Residue replacements in a nanobody modelled against an SMI1/KNR4 family protein

Target, an SMI1/KNR4 family protein: MGGDCWTHTGPYEPDLAAAFRRAQEEQLSEDDHGFPGRTVEELWRDPDWHEYVFTGGTATVLDQPEMIDATDSDDGPFMRPLTDEEIRAWAPDGRPAHADWDAALDSGRLDFPSRSQGRCTVLYADGEPALIGYWGVTSD

Starting nanobody, numbered sequentially along the chain: EVQLVESGGGLVQAGGSLRLSCAASGSISSILEMGWYRQAPGKQRVVVASILGRSLIYYSNSVKGRFTISRDNAKNTVYLQMNSLKPEDTAVYYCWLLDFDLTDYWGQGTQVTVSS

Backbone model:
Amino acid sequence: MGGDCWTHTGPYEPDLAAAFRRAQEEQLSEDDHGFPGRTVEELWRDPDWHEYVFTGGTATVLDQPEMIDATDSDDGPFMRPLTDEEIRAWAPDGRPAHADWDAALDSGRLDFPSRSQGRCTVLYADGEPALIGYWGVTSD
Amino acid sequence: EVQLVESGGGLVQAGGSLRLSCAASGSISSILEMGWYRQAPGKQRVVVASILGRSLIYYSNSVKGRFTISRDNAKNTVYLQMNSLKPEDTAVYYCWLLDFDLTDYWGQGTQVTVSS
């Protein structure tokens, strides 16, 4: 029984960790998953939220508690931006458009991560950063 | 399995400081959270401080501003710097680790005694 793959796009900000937190807050405002009145930080301190996410997941950016550095070792349930090397493996100019990202995921040239993990990358329009693409796999 | 080894407890006068450490060893999968609980005589074990992920830190209100939790991810070690200790901090302090499978592990505990 595998996890569910998901994707999401959100607005670009130069501070990717801040962009991620805002994407989480927006998602929580749209669907609180039965945890009303909580901030994202409060959710992640709630053991019931741990169980909800790690026995099923939301299939959204809410599934990771925190963004880590692109170069950190990738052994936990975190949102990690791709390194430049990882981006260039499927987007040789290092500036993928939204359509390039969609195609890379569909073809398998860009992999989904392990269960509970998330990834993100900046997506470009007309040579400028425009969006952040997020993707991941639920725990089940 | 995972083993947690605490050190650094002891007897200290009020206003003093202690530093606890806890090293995790064994078959460690991904760590979701590490931290410290304490249990005073006749009381329930309660959370003192924890780190979820790499940097999401929690402190109970009774220790906020006096205790500092930190983690060395390379060594799977968590520390608790305890400053401005009060007699009310007297307890057995337990290291705690929650892994990705939501299995938790506990140390054997280290006694902290704060005298007036």

All structures and outcomes were computed rather than measured, with changes in binding reflecting how a structure prediction model rated each variant's interface.

In round 1, the L32Y variant was predicted to bind less strongly than the starting design, which remained the incumbent. Binder Leu32, in CDR1, had packed against the helical target residues His50 and Phe54. The variant could not be placed reliably on the target, possibly because the larger, rigid tyrosine did not fit there.

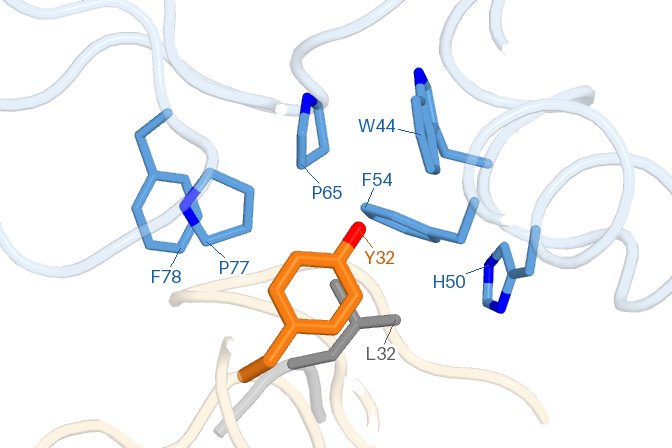
L32Y near target Trp44, His50 and Phe54, with the old side chain in gray, the new one in orange and target residues in blue. These views use one predicted model apiece and draw its polar contacts as dashes; only those that persist from model to model count as bonds in the text.

When L52V/G53S was put into CDR2 in round 2, predicted affinity fell sharply. Binder Leu52 had rested against target Trp44, while Gly53 had only grazed target Glu66 and Phe78. No dependable complex emerged, and the shortening at position 52 could not be separated from the added side chain at 53.

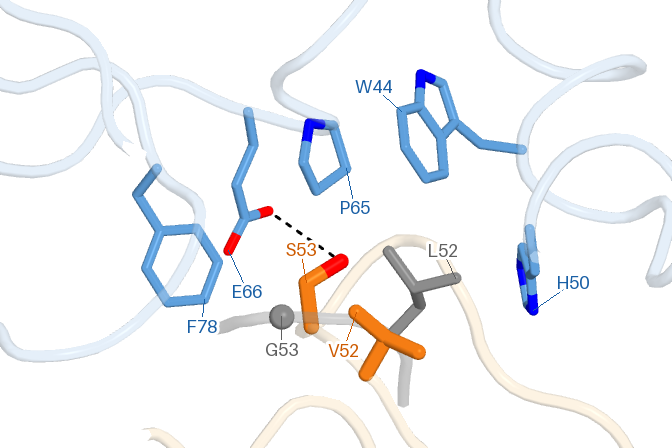
L52V/G53S with target Trp44, His50, Pro65, Glu66 and Phe78.

Round 3 tested S30H/R54N, and modelled target engagement was reduced. Binder Ser30, in CDR1, had hydrogen-bonded to the backbone of target Asp75. Binder Arg54, in CDR2, had formed a salt bridge with that aspartate, hydrogen-bonded to target Glu66 and Ser73, and packed against Phe78. Losing a positive charge beside this acidic loop was a plausible cost, but the variant's placement was uncertain and neither replacement was tested alone.

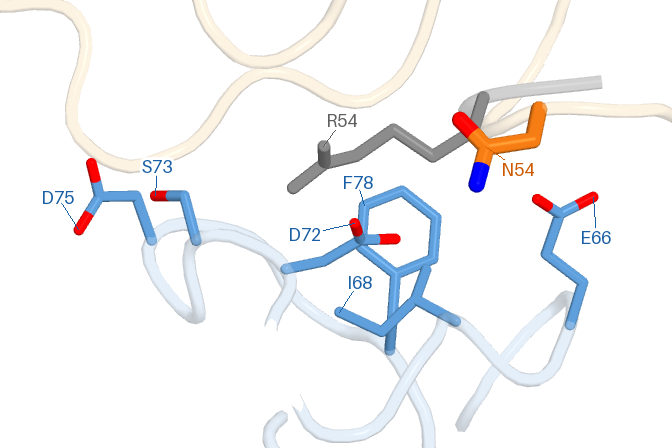
R54N with target Glu66, Asp72, Ser73, Asp75 and Phe78.

With L52S introduced in round 4, the predicted complex was much weaker. A small polar side chain replaced the leucine that had met target Trp44, and no convincing binding mode remained. This suggested that the position needed some nonpolar bulk.

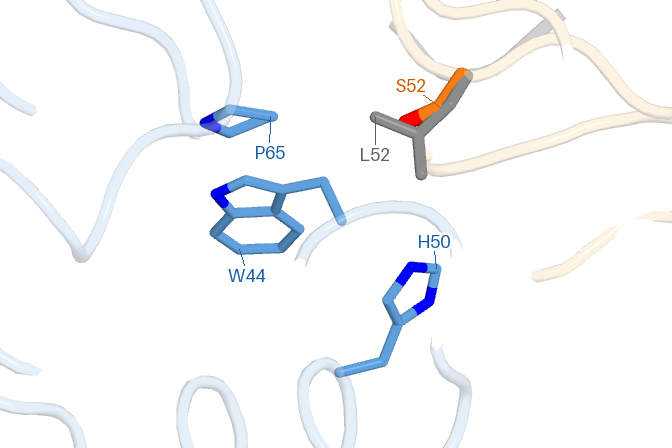
L52S with target Trp44, His50 and Pro65.

In round 5, the computed verdict on Y58D/L98K was improved binding, and this variant became the incumbent. Binder Tyr58, in CDR2, had packed against the helical target residue Arg45; aspartate kept that packing and added a salt bridge. In CDR3, Lys98 only brushed target His50, as the leucine had. Charge pairing was the more evident explanation, although the replacements were not separated.

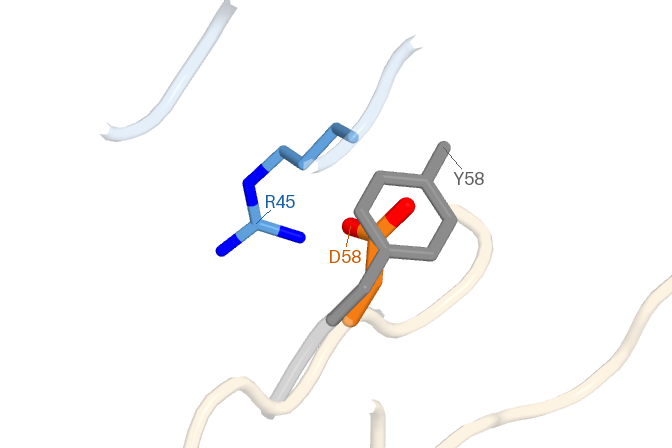
Y58D with target Arg45.

For the L32Y/I57M variant of round 6, predicted binding strength dropped steeply. Besides the packing of binder Leu32 against target His50 and Phe54, the incumbent had a hydrogen bond from the backbone of binder Ile57, in CDR2, to target Arg45. The variant had no trustworthy pose. Tyrosine had already been unfavorable alone, and the contribution of methionine remained unknown.

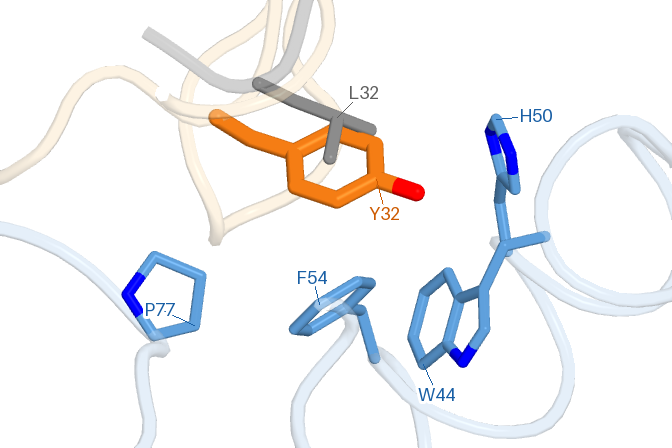
L32Y with target Trp44, His50, Phe54 and Pro77.

Putting R54Q into the binder in round 7 lowered predicted affinity. In the incumbent, Arg54 formed salt bridges with target Asp72 and Asp74 and packed against Glu66, Ile68, Asp74 and Phe78. Glutamine kept the backbone hydrogen bond to Glu66 and hydrogen-bonded to Asp72, but lost the salt bridges and packing. Binder Asp58 also lost its hold on target Arg45. The acidic loop appeared to favor a long, positively charged partner.

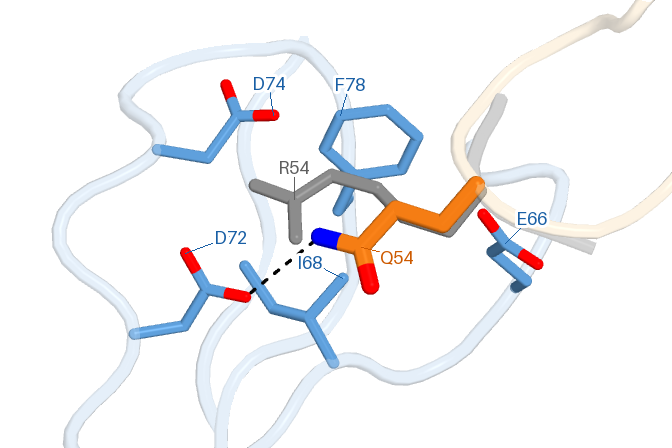
R54Q with target Glu66, Ile68, Asp72, Asp74 and Phe78.

Round 8 tested L52A, for which modelled engagement was greatly reduced. Binder Leu52 had been nestled against target Trp44, His50 and Pro65, and the alanine variant could not be docked with confidence. Together with the serine result, this pointed to side-chain size: being nonpolar was apparently not enough.

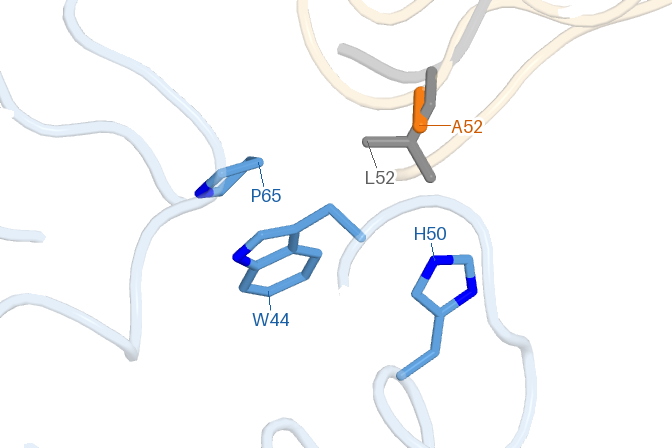
L52A with target Trp44, His50 and Pro65.

When F100I was introduced into CDR3 in round 9, the predicted complex was tighter, and the replacement was carried forward. Isoleucine packed against target Phe54 and Pro77, just as phenylalanine had, while binder Asp58 lost its packing against target Arg45. These contacts did not explain the gain, but an aromatic ring was evidently unnecessary here.

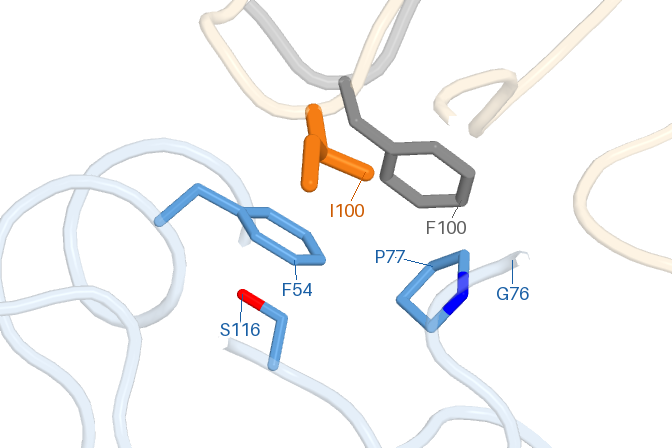
F100I with target Phe54, Gly76, Pro77 and Ser116.

The computed verdict on S29R/I100L in round 10 was reduced binding. Neither serine nor arginine at binder position 29, in CDR1, made lasting contact with the target, and Leu100 retained the packing against target Phe54 and Pro77. The contacts left the loss unexplained, and either replacement could have caused it.

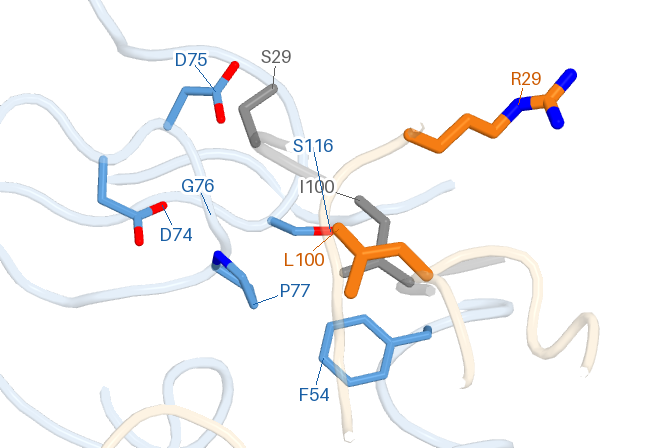
S29R/I100L with target Phe54, Asp74, Asp75, Gly76 and Pro77.

For the L52V/L56I variant of round 11, predicted binding strength grew, making it the new incumbent. Binder Val52 only skimmed target Trp44, His50 and Glu66, giving up the closer packing of leucine. Meanwhile Ile56, also in CDR2, packed against target Trp44 and Pro65, which Leu56 had scarcely reached in the incumbent. Binder Asp58 regained its packing against target Arg45, and Lys98 gained a hydrogen bond to target His50. Isoleucine may have compensated for the shorter valine. The result also cast suspicion on G53S in round 2, although the background differed.

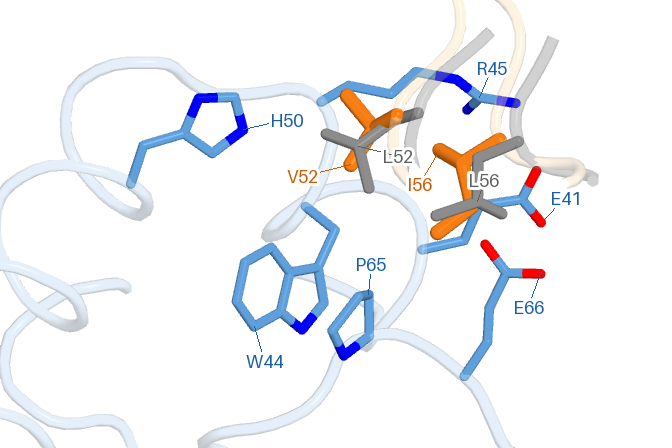
L52V/L56I with target Trp44, Arg45, His50, Pro65 and Glu66.

When S30R/D101W was put into the binder in round 12, predicted affinity rose, and both replacements were kept. Binder Ser30 had hydrogen-bonded to the backbone of target Asp75 and packed against Gly76. Arginine hydrogen-bonded to the backbones of target Asp75 and Arg115, engaged Asp75 through its own backbone, and packed against Asp75 and the strand residue Gln117. In CDR3, Trp101 made no persistent contact, forfeiting the aspartate's salt bridge with target Arg115. Binder Leu32 gained packing against target Pro77, while Arg54 lost it against Phe78. The reach of Arg30 seemed the likelier source of the gain.

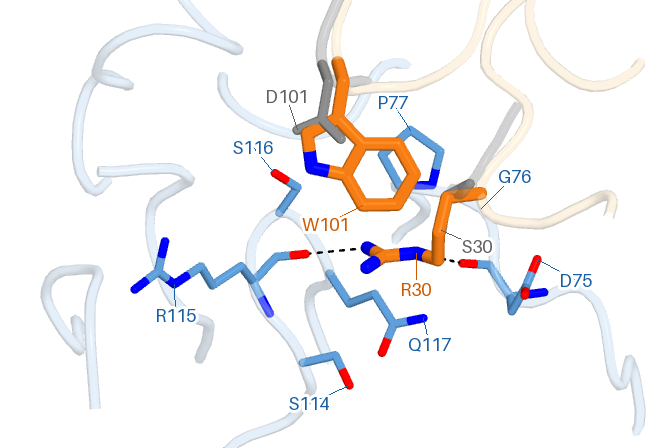
S30R/D101W with target Asp75, Gly76, Arg115 and Gln117.

Round 13 tested S55G/K98I, and modelled engagement fell far below that of the incumbent. Binder Ser55, in CDR2, had hydrogen-bonded to target Glu66 through both backbone and side chain, and Lys98 to target His50. Neither new residue could offer a side-chain hydrogen bond, and glycine may also have loosened the loop. With no reliable pose, the loss could not be apportioned.

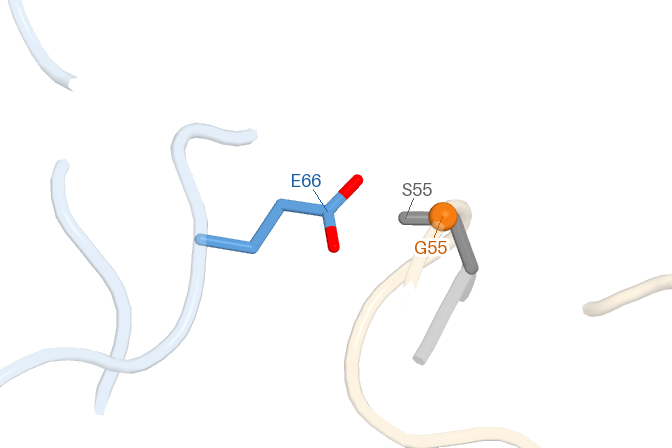
S55G with target Glu66.

With R30G introduced in round 14, the predicted complex was weaker. Glycine merely brushed target Asp75 and Gly76, abandoning the arginine's hydrogen bonds and packing. Binder Ile56 gained packing against target Glu41, but this did not make up the difference. This single replacement supported a contribution from Arg30 itself.

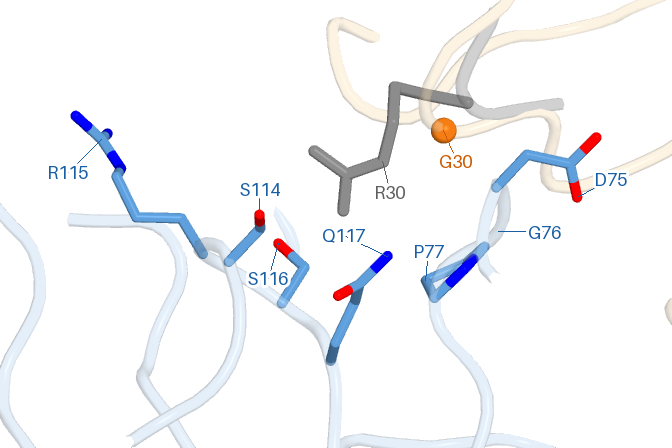
R30G with target Asp75, Gly76, Arg115 and Gln117.

In round 15, the computed verdict on L32D was reduced binding. Binder Leu32 had packed against target Trp44, His50, Phe54 and Pro77. Aspartate kept only the Phe54 packing and hydrogen-bonded to His50, while binder Lys98 lost its own bond to that histidine. A charged group was probably a poor match for this largely nonpolar patch.

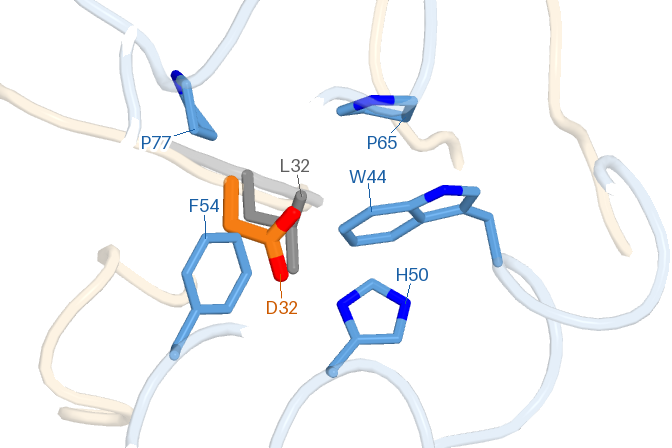
L32D with target Trp44, His50, Phe54 and Pro77.

For the I31L/L102H variant of round 16, predicted binding strength declined. Binder position 31, in CDR1, stayed in marginal contact with the target loop from Asp75 to Phe78. In CDR3, His102 kept the leucine's packing against target His50 and Glu51 but not Phe54, and binder Leu32 lost its packing against target Pro77. Poorer nonpolar contact was a plausible cause, although neither replacement was isolated.

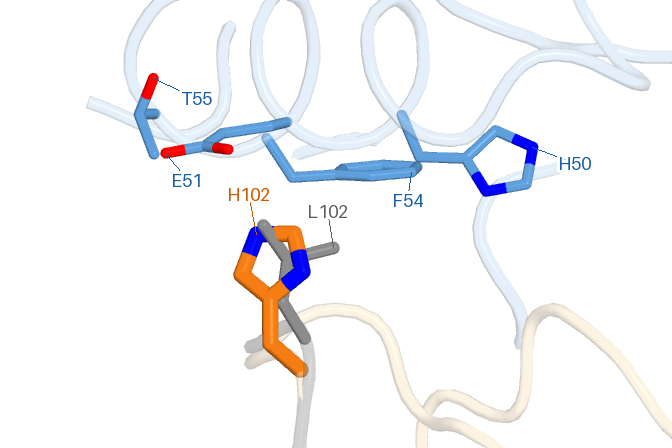
L102H with target His50, Glu51, Phe54 and Thr55.

Putting R30G/I100N into the binder in round 17 lowered predicted affinity. Gly30 again gave up the arginine's interactions. Asn100 kept the packing against target Pro77 and formed a backbone hydrogen bond to target Arg115, but lost Phe54. Binder Arg54 gained a salt bridge with target Asp69 and Trp101 packed against target Arg115, whereas the binder's framework residue Arg71 lost its salt bridge with target Asp74. Since R30G was unfavorable alone, the effect of asparagine was unclear.

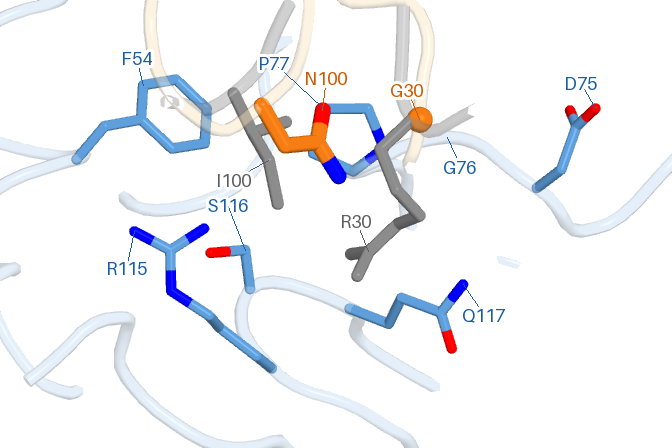
R30G/I100N with target Phe54, Asp75, Pro77, Arg115 and Gln117.

Round 18 tested R30A/L102K, and modelled engagement was greatly reduced. Binder Ala30 retained only a hydrogen bond between its backbone and that of target Asp75. Lys102 formed a salt bridge with target Glu51 but surrendered the leucine's packing against His50, Glu51 and Phe54. Binder Leu32 also lost its packing against target Pro77, and Arg71 its salt bridge with target Asp74. The new charge pair apparently could not offset these combined losses.

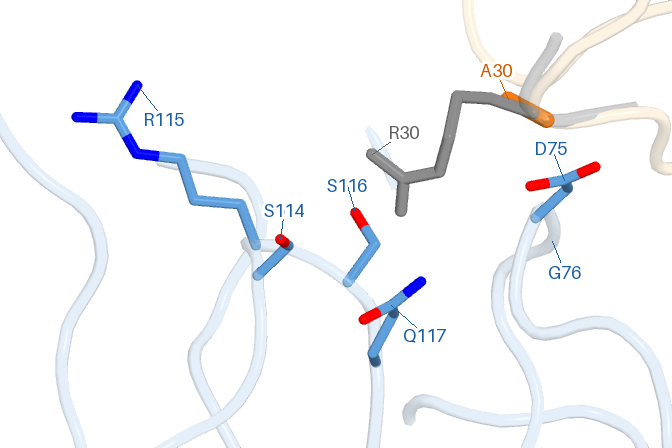
R30A with target Asp75, Gly76, Arg115 and Gln117.

The best design overall was the incumbent from round 12, carrying S30R/L52V/L56I/Y58D/L98K/F100I/D101W. It had a confidently modelled interface and was predicted to bind far better than the starting nanobody.

Final nanobody: EVQLVESGGGLVQAGGSLRLSCAASGSISRILEMGWYRQAPGKQRVVVASIVGRSIIDYSNSVKGRFTISRDNAKNTVYLQMNSLKPEDTAVYYCWLKDIWLTDYWGQGTQVTVSS

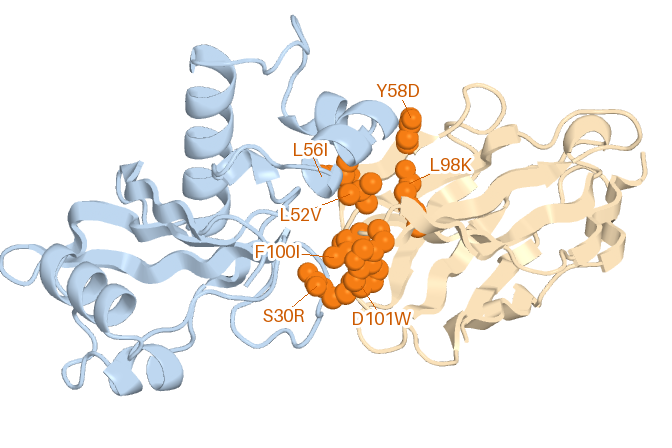
The whole final complex, with the target in pale blue, the binder in pale orange and side chains that differ from the start as orange spheres.

Overall, the predictions favored aliphatic side chains against the target's aromatic and proline-rich surface. Binder Leu32 covered target Trp44, His50, Phe54 and Pro77, with Ile100 against Phe54 and Pro77, and Leu102 against His50, Glu51 and Phe54. Binder Val52, paired with Ile56, served the neighboring patch of target Pro65 and Trp44.

Against the target's acidic loop, the predictions favored long, positively charged side chains: binder Arg54 paired with Asp72 and Asp74, framework Arg71 with Asp74, and Arg30 spanned Asp75, Arg115 and Gln117. Polar support came from binder Ser55 at target Glu66, Lys98 at target His50, and the Ile57 backbone and Asp58 at target Arg45, although Asp58 showed only packing in the final model.

The predictions argued against tyrosine or aspartate at binder position 32, serine or alanine at 52, glutamine at 54 and glycine at 30. Less certainly, because they were tested only in pairs, they disfavored adding a side chain at 53, removing the hydrogen-bonding groups at 55 and 98, and placing histidine or lysine at 102.